# Antibody variants against a Bacteroidota PIN domain-containing protein

Target sequence: MVLDTNLVIGYIRRGQSLPTRAIISVIVAAELEAFALKADWGYQKVYVMRTIFERFPPISISEELIPTYAFLDAYSQGKLKETPLLPGVSARNMGKNDLWLAATALYFDEELHTADNDFDHLHGAGVLVVKSV

Starting Fv: VH: EVQLEESGGGLVTPGGSLRLSCAASGYTSIFDFFSWVRQTPEKRLEWVAFILLAGSITSYPDTVKGRFTISRDDAKNTLYLQMSSLQSEDTAMYYCTRDDDENVQYWGRGTTLTVSS VL: QAVVTQESALTTSPGETVTLTCRSSTGALTEVNSVNWVQEKPDHLFTGLIGANSTRAAGVPVRFSGSLIGGKAALTITGAQTEDEAIYFCALPLFKQWVFGGGTKLTVL

In silico complex, binder last:
Amino acid sequence: MVLDTNLVIGYIRRGQSLPTRAIISVIVAAELEAFALKADWGYQKVYVMRTIFERFPPISISEELIPTYAFLDAYSQGKLKETPLLPGVSARNMGKNDLWLAATALYFDEELHTADNDFDHLHGAGVLVVKSV
Amino acid sequence: EVQLEESGGGLVTPGGSLRLSCAASGYTSIFDFFSWVRQTPEKRLEWVAFILLAGSITSYPDTVKGRFTISRDDAKNTLYLQMSSLQSEDTAMYYCTRDDDENVQYWGRGTTLTVSS
Amino acid sequence: QAVVTQESALTTSPGETVTLTCRSSTGALTEVNSVNWVQEKPDHLFTGLIGANSTRAAGVPVRFSGSLIGGKAALTITGAQTEDEAIYFCALPLFKQWVFGGGTKLTVL
């Protein structure tokens, strides 16, 4: 399961272990490191974050994801003739980091776990979006 | 204010075992960072163990890994260092420490361990 | 293995400003690091002075300040007093390492 940044922040703040099958993208790792600096985390929470990276080594973005990224971006903007947005779904311009995270989940056939509504339309593109509270 | 008081030091022979205790007062949090630090006879400070997230994270330098175990008993507000296979190089004054959320470090008064034939 | 280096000894006079430094073999110390400063007085009395590079502990006089300067951590005593004569250690918590400097003996004459 691929976790978004906000879910991992929640695990850290509660002092809870991640699910054993968690996948951490390098995008999420970079956002976590930046968030730790912006939130003035003491080294206790930073240490927990680094322990997570040791247990779940961040996976890199690779060239193999490029076609999947392009597909999801074009799909989200309603630009695919063979795979149109579902009825009632408006076109949107997704954030770049969100696109890479969704591409990672789709390419590796993994669930994407998020509390964010920004991924909801990607169900129509075959992304396994699992909403978490 | 946090107060820390170590006990359990003494004289042991090489290969022996000993448990150090540290009585801690004050608020407990899963983010309480507790550690054992030793000062050698050469006055060098060395970290020897720490515990975080109520024991779900522990860490040791290679010099003591496998011989020392840090633990805590929240019901007694007590931190422990179980030491085994003691060597002469383990002779030191042992301190327990606590770091708060602002990374300010609180020290106990220390307890002496002497490992000698 | 990281090595943290401090001046072995410094001498100052009451009322003077003195700066102690702390350097890491891992490279320049920046905002991603969290340096602690600890004071040792006679009879093995250790007192935490500064956490997180610059945060003064409760009860520590304002003449003590911590900062990052030129890739080093610095402890500055502005208007040193005779009771400031002590050994000062910096500590650098790293992932799976907590490295202490060798300590700086400050003499106040």

The site on this PIN domain-containing protein centers on a helix running from Y43 to R55, with R13 to G15 alongside. Antibody residues are marked HC (heavy chain) or LC (light chain), and unmarked residues belong to the target. Numbering is sequential along each chain. All structures and outcomes here are computed predictions, and real binding may differ.

## 1. HC L52H/LC N36P

HC L52H/LC N36P ranks far lower than the start. HC L52, in CDR-H2, rests against Q44, while LC N36, in CDR-L1, only grazes Y43. The variant has no reliable pose, but histidine may be too polar here, or proline may distort its loop.

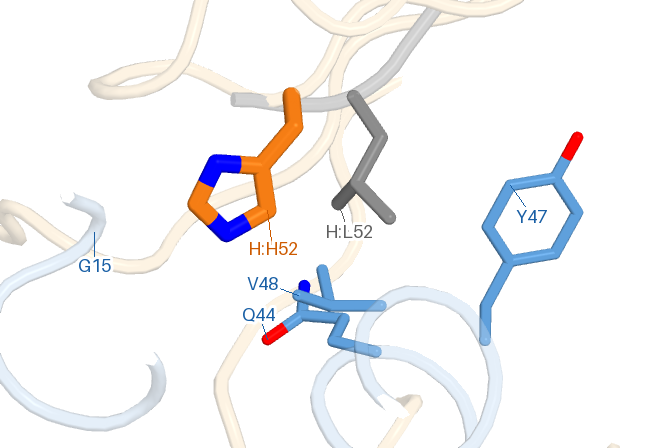
HC L52H near G15, Q44, Y47 and V48, with the old side chain gray, the new one orange and target residues blue. Throughout, dashed lines are the polar contacts of just the one model drawn; the text goes by what most predictions agree on, which may be fewer bonds.

## 2. HC D101L/HC N103W

The CDR-H3 pair HC D101L/HC N103W gives a large predicted loss. Originally, HC N103 lies against Y43 and hydrogen-bonds to Q44, which HC D101 just brushes. The model cannot place the variant with confidence. Larger, hydrophobic side chains plausibly suit the polar surroundings of Q44 poorly.

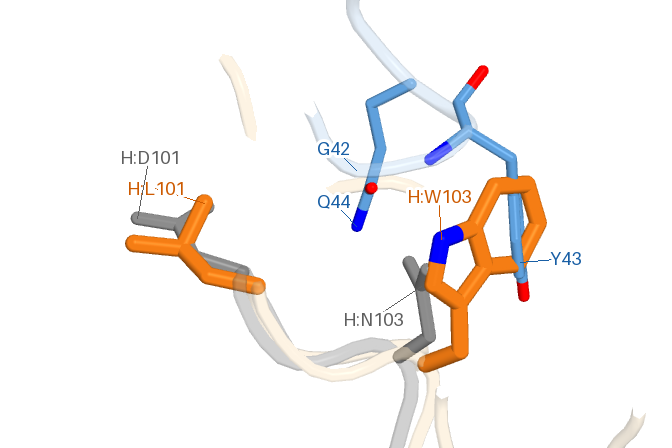
HC D101L/HC N103W overlaid on the earlier pose, beside G42, Y43 and Q44.

## 3. HC L53G/LC K96P

HC L53G/LC K96P is predicted to bind more weakly. In the start, HC L53 of CDR-H2 covers G15 and V48, and LC K96 of CDR-L3 makes a salt bridge to E54 and a backbone hydrogen bond to Y47. The new pose is uncertain, but glycine has no side chain to pack and proline has no charge.

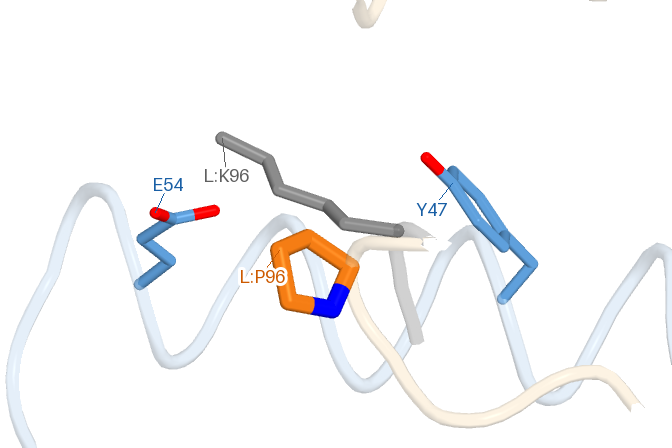
LC K96P with Y47 and E54.

## 4. HC F31I/LC S34D

With HC F31I/LC S34D, the antibody is less likely to bind, by the model. The ring of HC F31, in CDR-H1, lies along R13 and K45, and LC S34, in CDR-L1, meets Y43. No dependable pose emerges. An aromatic face may suit those long cationic side chains better than isoleucine does, or aspartate may be costly to bury.

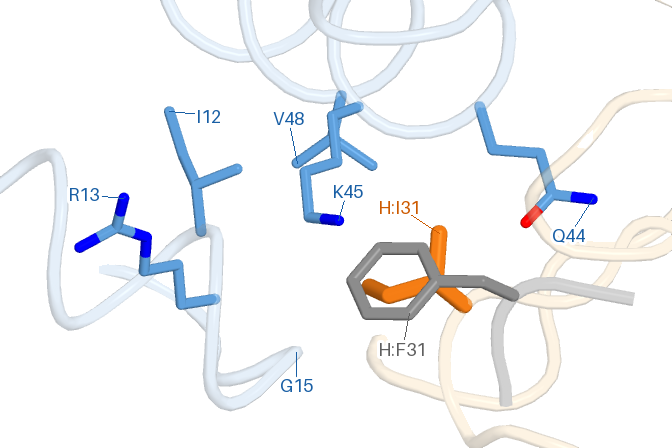
HC F31I among R13, G15, Q44 and K45.

## 5. HC I30V/LC F95V

HC I30V/LC F95V is computed to be strongly unfavorable. HC I30, in CDR-H1, only skims R14 and G15, whereas LC F95, in CDR-L3, spreads across Y47, R50, T51 and E54. Valine is probably too short to cover that helical surface, though there is no trustworthy pose to confirm it.

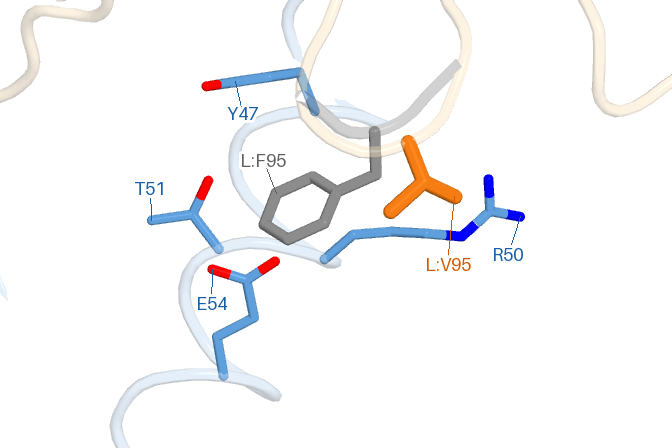
LC F95V facing Y47, R50, T51 and E54.

## 6. LC S34Y/LC F95M

LC S34Y/LC F95M ranks about level with the start, which remains the best design so far. Of the phenylalanine's partners, LC M95 keeps only R50, and LC K96 loses its backbone bond to Y47. However, LC Y34 extends the serine's Y43 contact to G42 and V46 and hydrogen-bonds to the W41 backbone, while LC W98 also reaches Y43. The gains appear to offset the losses.

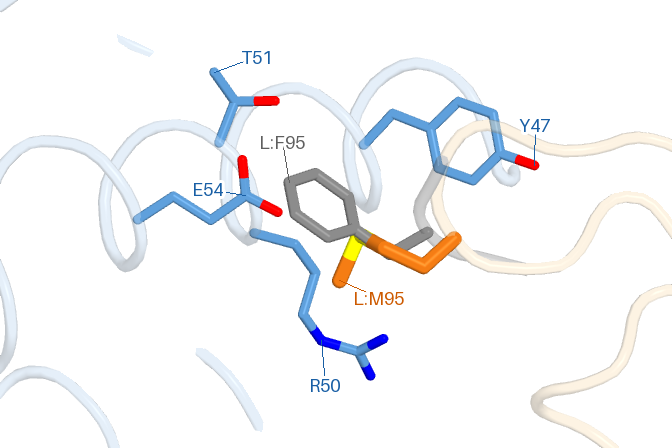
LC F95M facing Y47, R50, T51 and E54.

## 7. HC D100L/LC P93M

HC D100L/LC P93M is predicted to bind far more weakly. Beforehand, the backbone of HC D100, in CDR-H3, hydrogen-bonds to Q44, and LC P93, in CDR-L3, sits against Y43. The variant's placement is unresolved. Proline's compact ring may both fit the tyrosine and shape the loop in ways flexible methionine cannot.

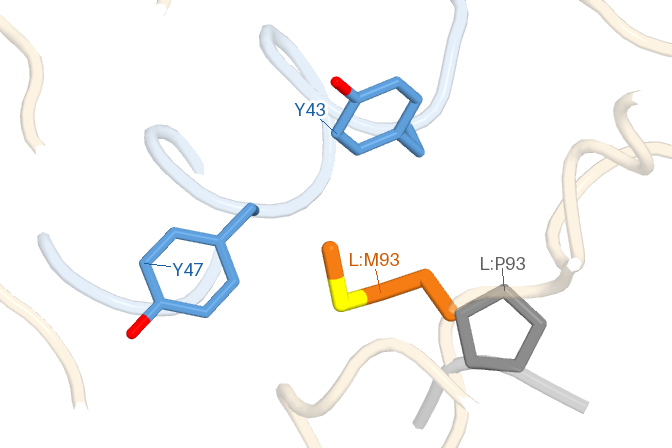
LC P93M beside Y43 and Y47.

## 8. HC V104L/LC P93E

For HC V104L/LC P93E, the predicted loss is large. HC V104, in CDR-H3, has no lasting target contact, so any effect there is probably indirect. Glutamate replaces the proline against Y43 and might bury a charge, but the model offers no credible pose.

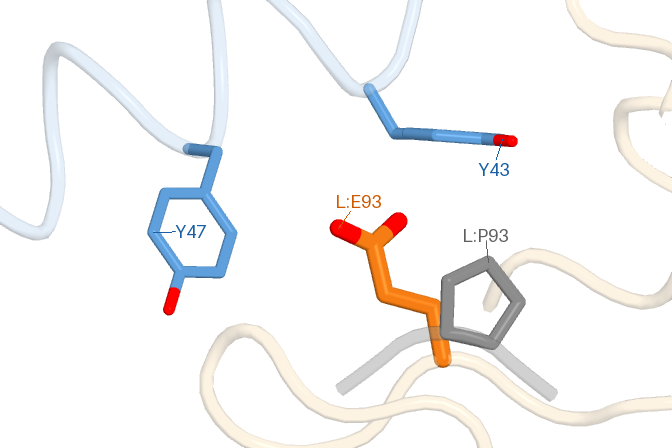
LC P93E overlaid on the earlier pose, beside Y43 and Y47.

## 9. HC N103V/LC N36D

HC N103V/LC N36D ranks far below the start, and its binding geometry is unclear. Valine lacks the amide of HC N103, a residue that touches Y43 and bonds to Q44. Aspartate adds a charge where LC N36 just reaches Y43. Either mutation could be responsible.

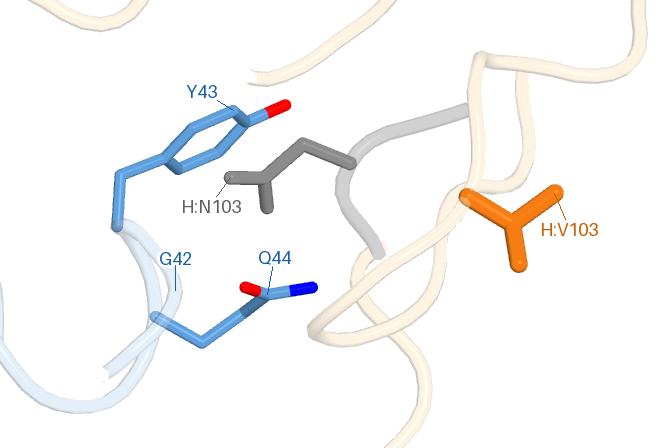
HC N103V overlaid on the earlier pose, with G42, Y43 and Q44.

## 10. HC D99Y/HC D101E

HC D99Y/HC D101E, in CDR-H3, is predicted to bind more tightly and becomes the best design so far. HC Y99 gives up the aspartate's hydrogen bond to Y43 but still lies against that ring and keeps the backbone bond to Q44. HC E101, like its predecessor, scarcely reaches Q44. The LC L94 backbone gains a hydrogen bond to Y43, while HC N103 and LC S34 lose their packing there. Aromatic contact with Y43 may help, although neither mutation is tested alone.

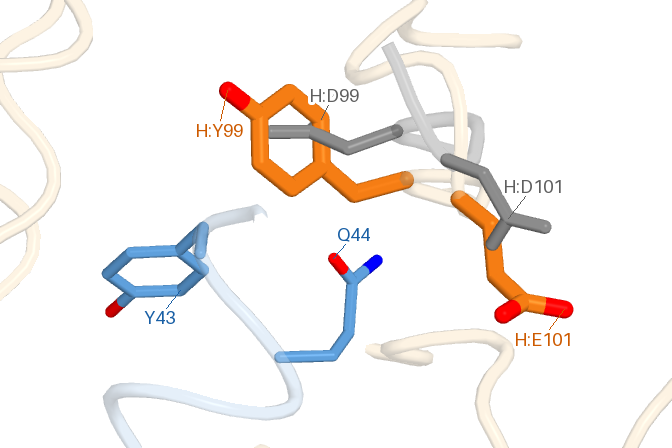
HC D99Y/HC D101E with Y43 and Q44.

## 11. LC P93M/LC L94V

LC P93M/LC L94V is much less likely to bind than variant 10, by the model. Both original CDR-L3 residues engage Y43, proline by packing and leucine through its backbone. No reliable pose results. Every variant replacing LC P93 fares badly, which suggests the proline matters, though each carries a second mutation.

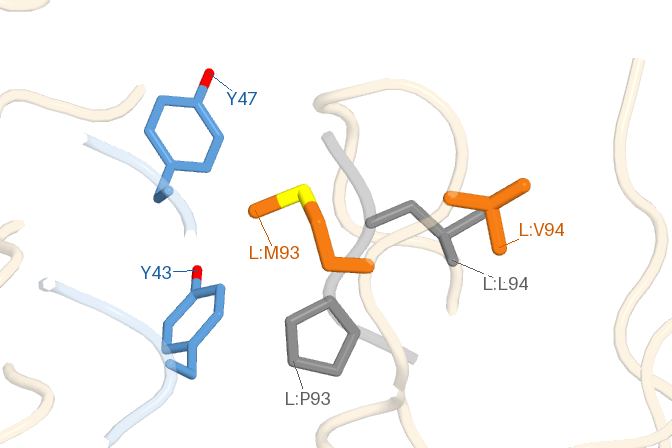
LC P93M/LC L94V beside Y43 and Y47.

## 12. HC F33D/HC S56G

HC F33D/HC S56G brings a predicted gain and is carried forward. In CDR-H1, the packing of HC F33 against Y43, Q44 and Y47 gives way to an aspartate hydrogen bond with Q44. In CDR-H2, HC G56 preserves the serine's backbone bond to R55. HC L52 picks up Y47, while HC F31 leaves G15 and LC L94 loses its bond to Y43. A polar partner for Q44 may outweigh the lost ring, or glycine may relax its loop.

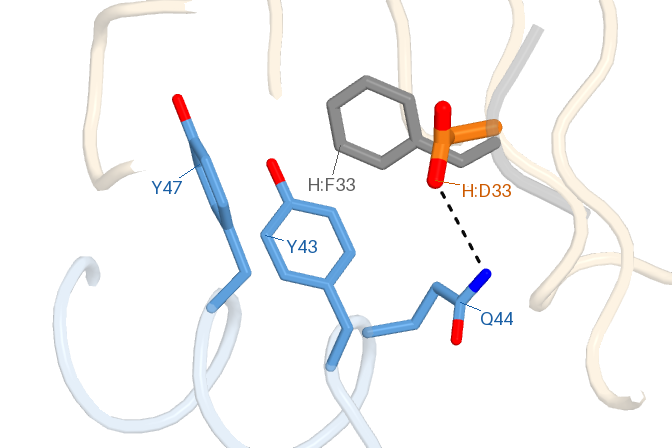
HC F33D with Y43, Q44 and Y47.

## 13. HC A54S/HC I57G

The CDR-H2 pair HC A54S/HC I57G ranks far lower than variant 12. HC A54 lightly contacts G15 and V48, but HC I57 nestles against Y47, V48 and T51. Removing that hydrophobic side chain seems the likelier cause, though the new pose is too uncertain to tell.

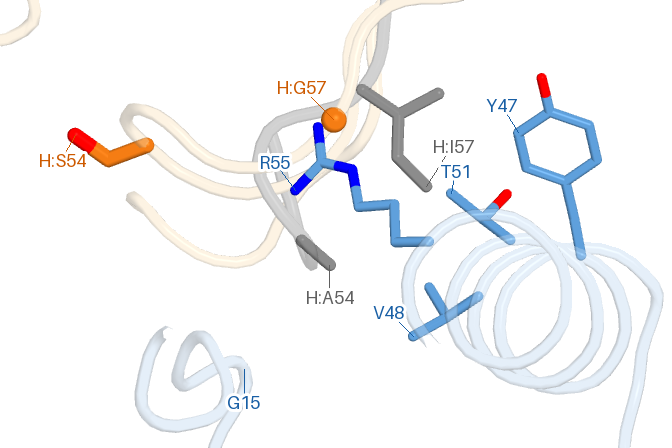
HC A54S/HC I57G near G15, Y47, V48, T51 and R55.

## 14. HC D100E/HC Q105T

HC D100E/HC Q105T, in CDR-H3, is computed to be favorable, making it the best design so far. The mutated residues' own contacts do not explain this: HC E100 loses the backbone bond to Q44, and HC position 105 has no steady contact before or after. Nearby, HC E101 gains a salt bridge to K45, HC E102 bonds to the G42 backbone, and LC L94 regains its bond to Y43, although HC F31 loses a backbone bond to Q44. The benefit may come from a shift of the loop.

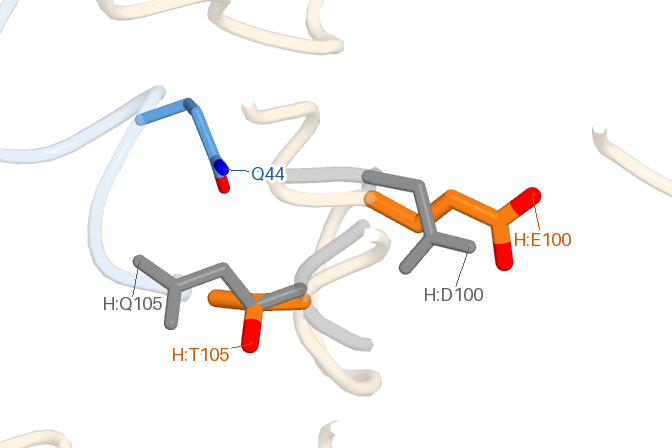
HC D100E/HC Q105T with Q44.

## 15. HC D33L/LC K96P

HC D33L/LC K96P is predicted to bind much more weakly than variant 14. HC L33 touches Y43 instead of bonding to Q44, and LC P96 keeps the backbone bond to Y47 but forfeits the E54 salt bridge. HC E102 loses its bond to G42, and HC F50 and LC L94 lose their hold on Y43. New hydrogen bonds, from HC S59 to Y47 and from the HC E100 backbone to Q44, apparently cannot compensate.

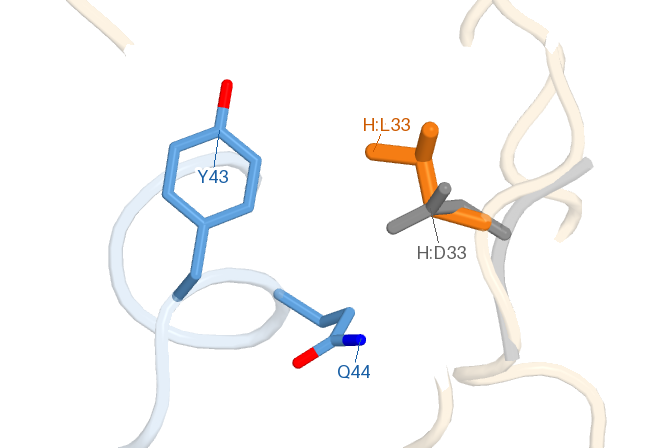
HC D33L beside Y43 and Q44.

## 16. HC Y99W/LC S34R

HC Y99W/LC S34R produces a large predicted loss. Previously, HC Y99 lies against Y43 and bonds to Q44 through its backbone, while LC S34 hardly meets Y43. The model finds no convincing pose. Tryptophan may crowd Y43, or arginine's charge may be unwelcome there.

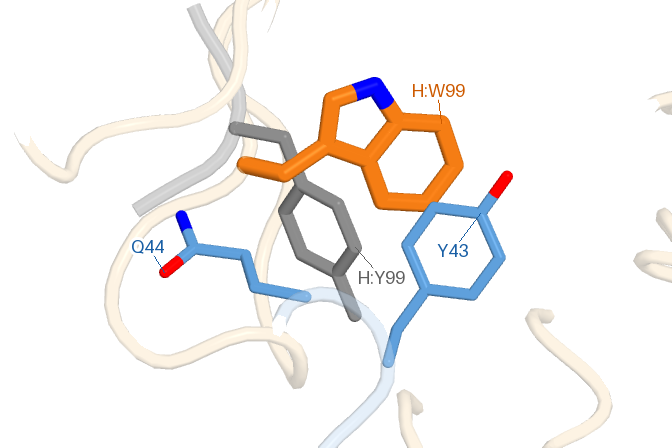
HC Y99W beside Y43 and Q44.

## The final design

Variant 14 is the best overall and ranks far higher than the start, with moderate confidence in its predicted interface. It carries HC F33D/HC S56G/HC D99Y/HC D100E/HC D101E/HC Q105T and an unchanged LC.

Final Fv: VH: EVQLEESGGGLVTPGGSLRLSCAASGYTSIFDDFSWVRQTPEKRLEWVAFILLAGGITSYPDTVKGRFTISRDDAKNTLYLQMSSLQSEDTAMYYCTRYEEENVTYWGRGTTLTVSS VL: QAVVTQESALTTSPGETVTLTCRSSTGALTEVNSVNWVQEKPDHLFTGLIGANSTRAAGVPVRFSGSLIGGKAALTITGAQTEDEAIYFCALPLFKQWVFGGGTKLTVL

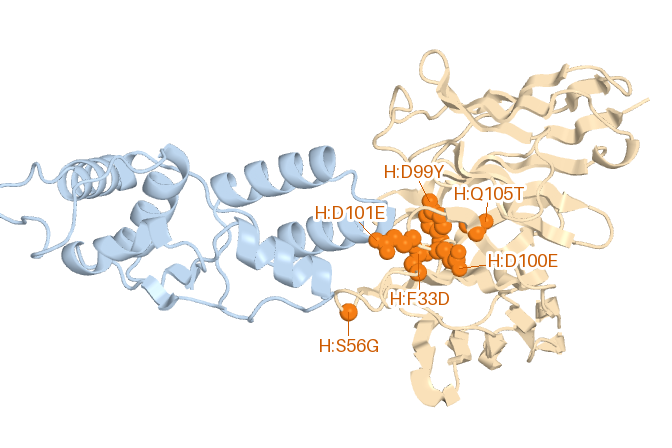
The final complex, with the target pale blue, the antibody pale orange and side chains that differ from the start as orange spheres.

## What this target wants

The predictions favor close packing along the target helix: tyrosine at HC 99 and compact proline at LC 93 against Y43, with hydrophobic HC F50, HC L52, HC I57 and LC F95 around Y47. Aromatic HC F31 covers R13 and K45.

They also favor matched polar partners: aspartate at HC 33 for Q44, glutamates at HC 101 and HC 102 for K45 and the G42 backbone, and lysine at LC 96 for E54. The backbones of HC G55 and HC G56 hold R55.

The model disfavors variants that replace LC P93, sharply shrink HC I57 or LC F95, put a charge at LC 34, enlarge HC 99 to tryptophan, or make HC 100, HC 101 or HC 103 hydrophobic. Because all mutations come in pairs, these single-position preferences remain inferences.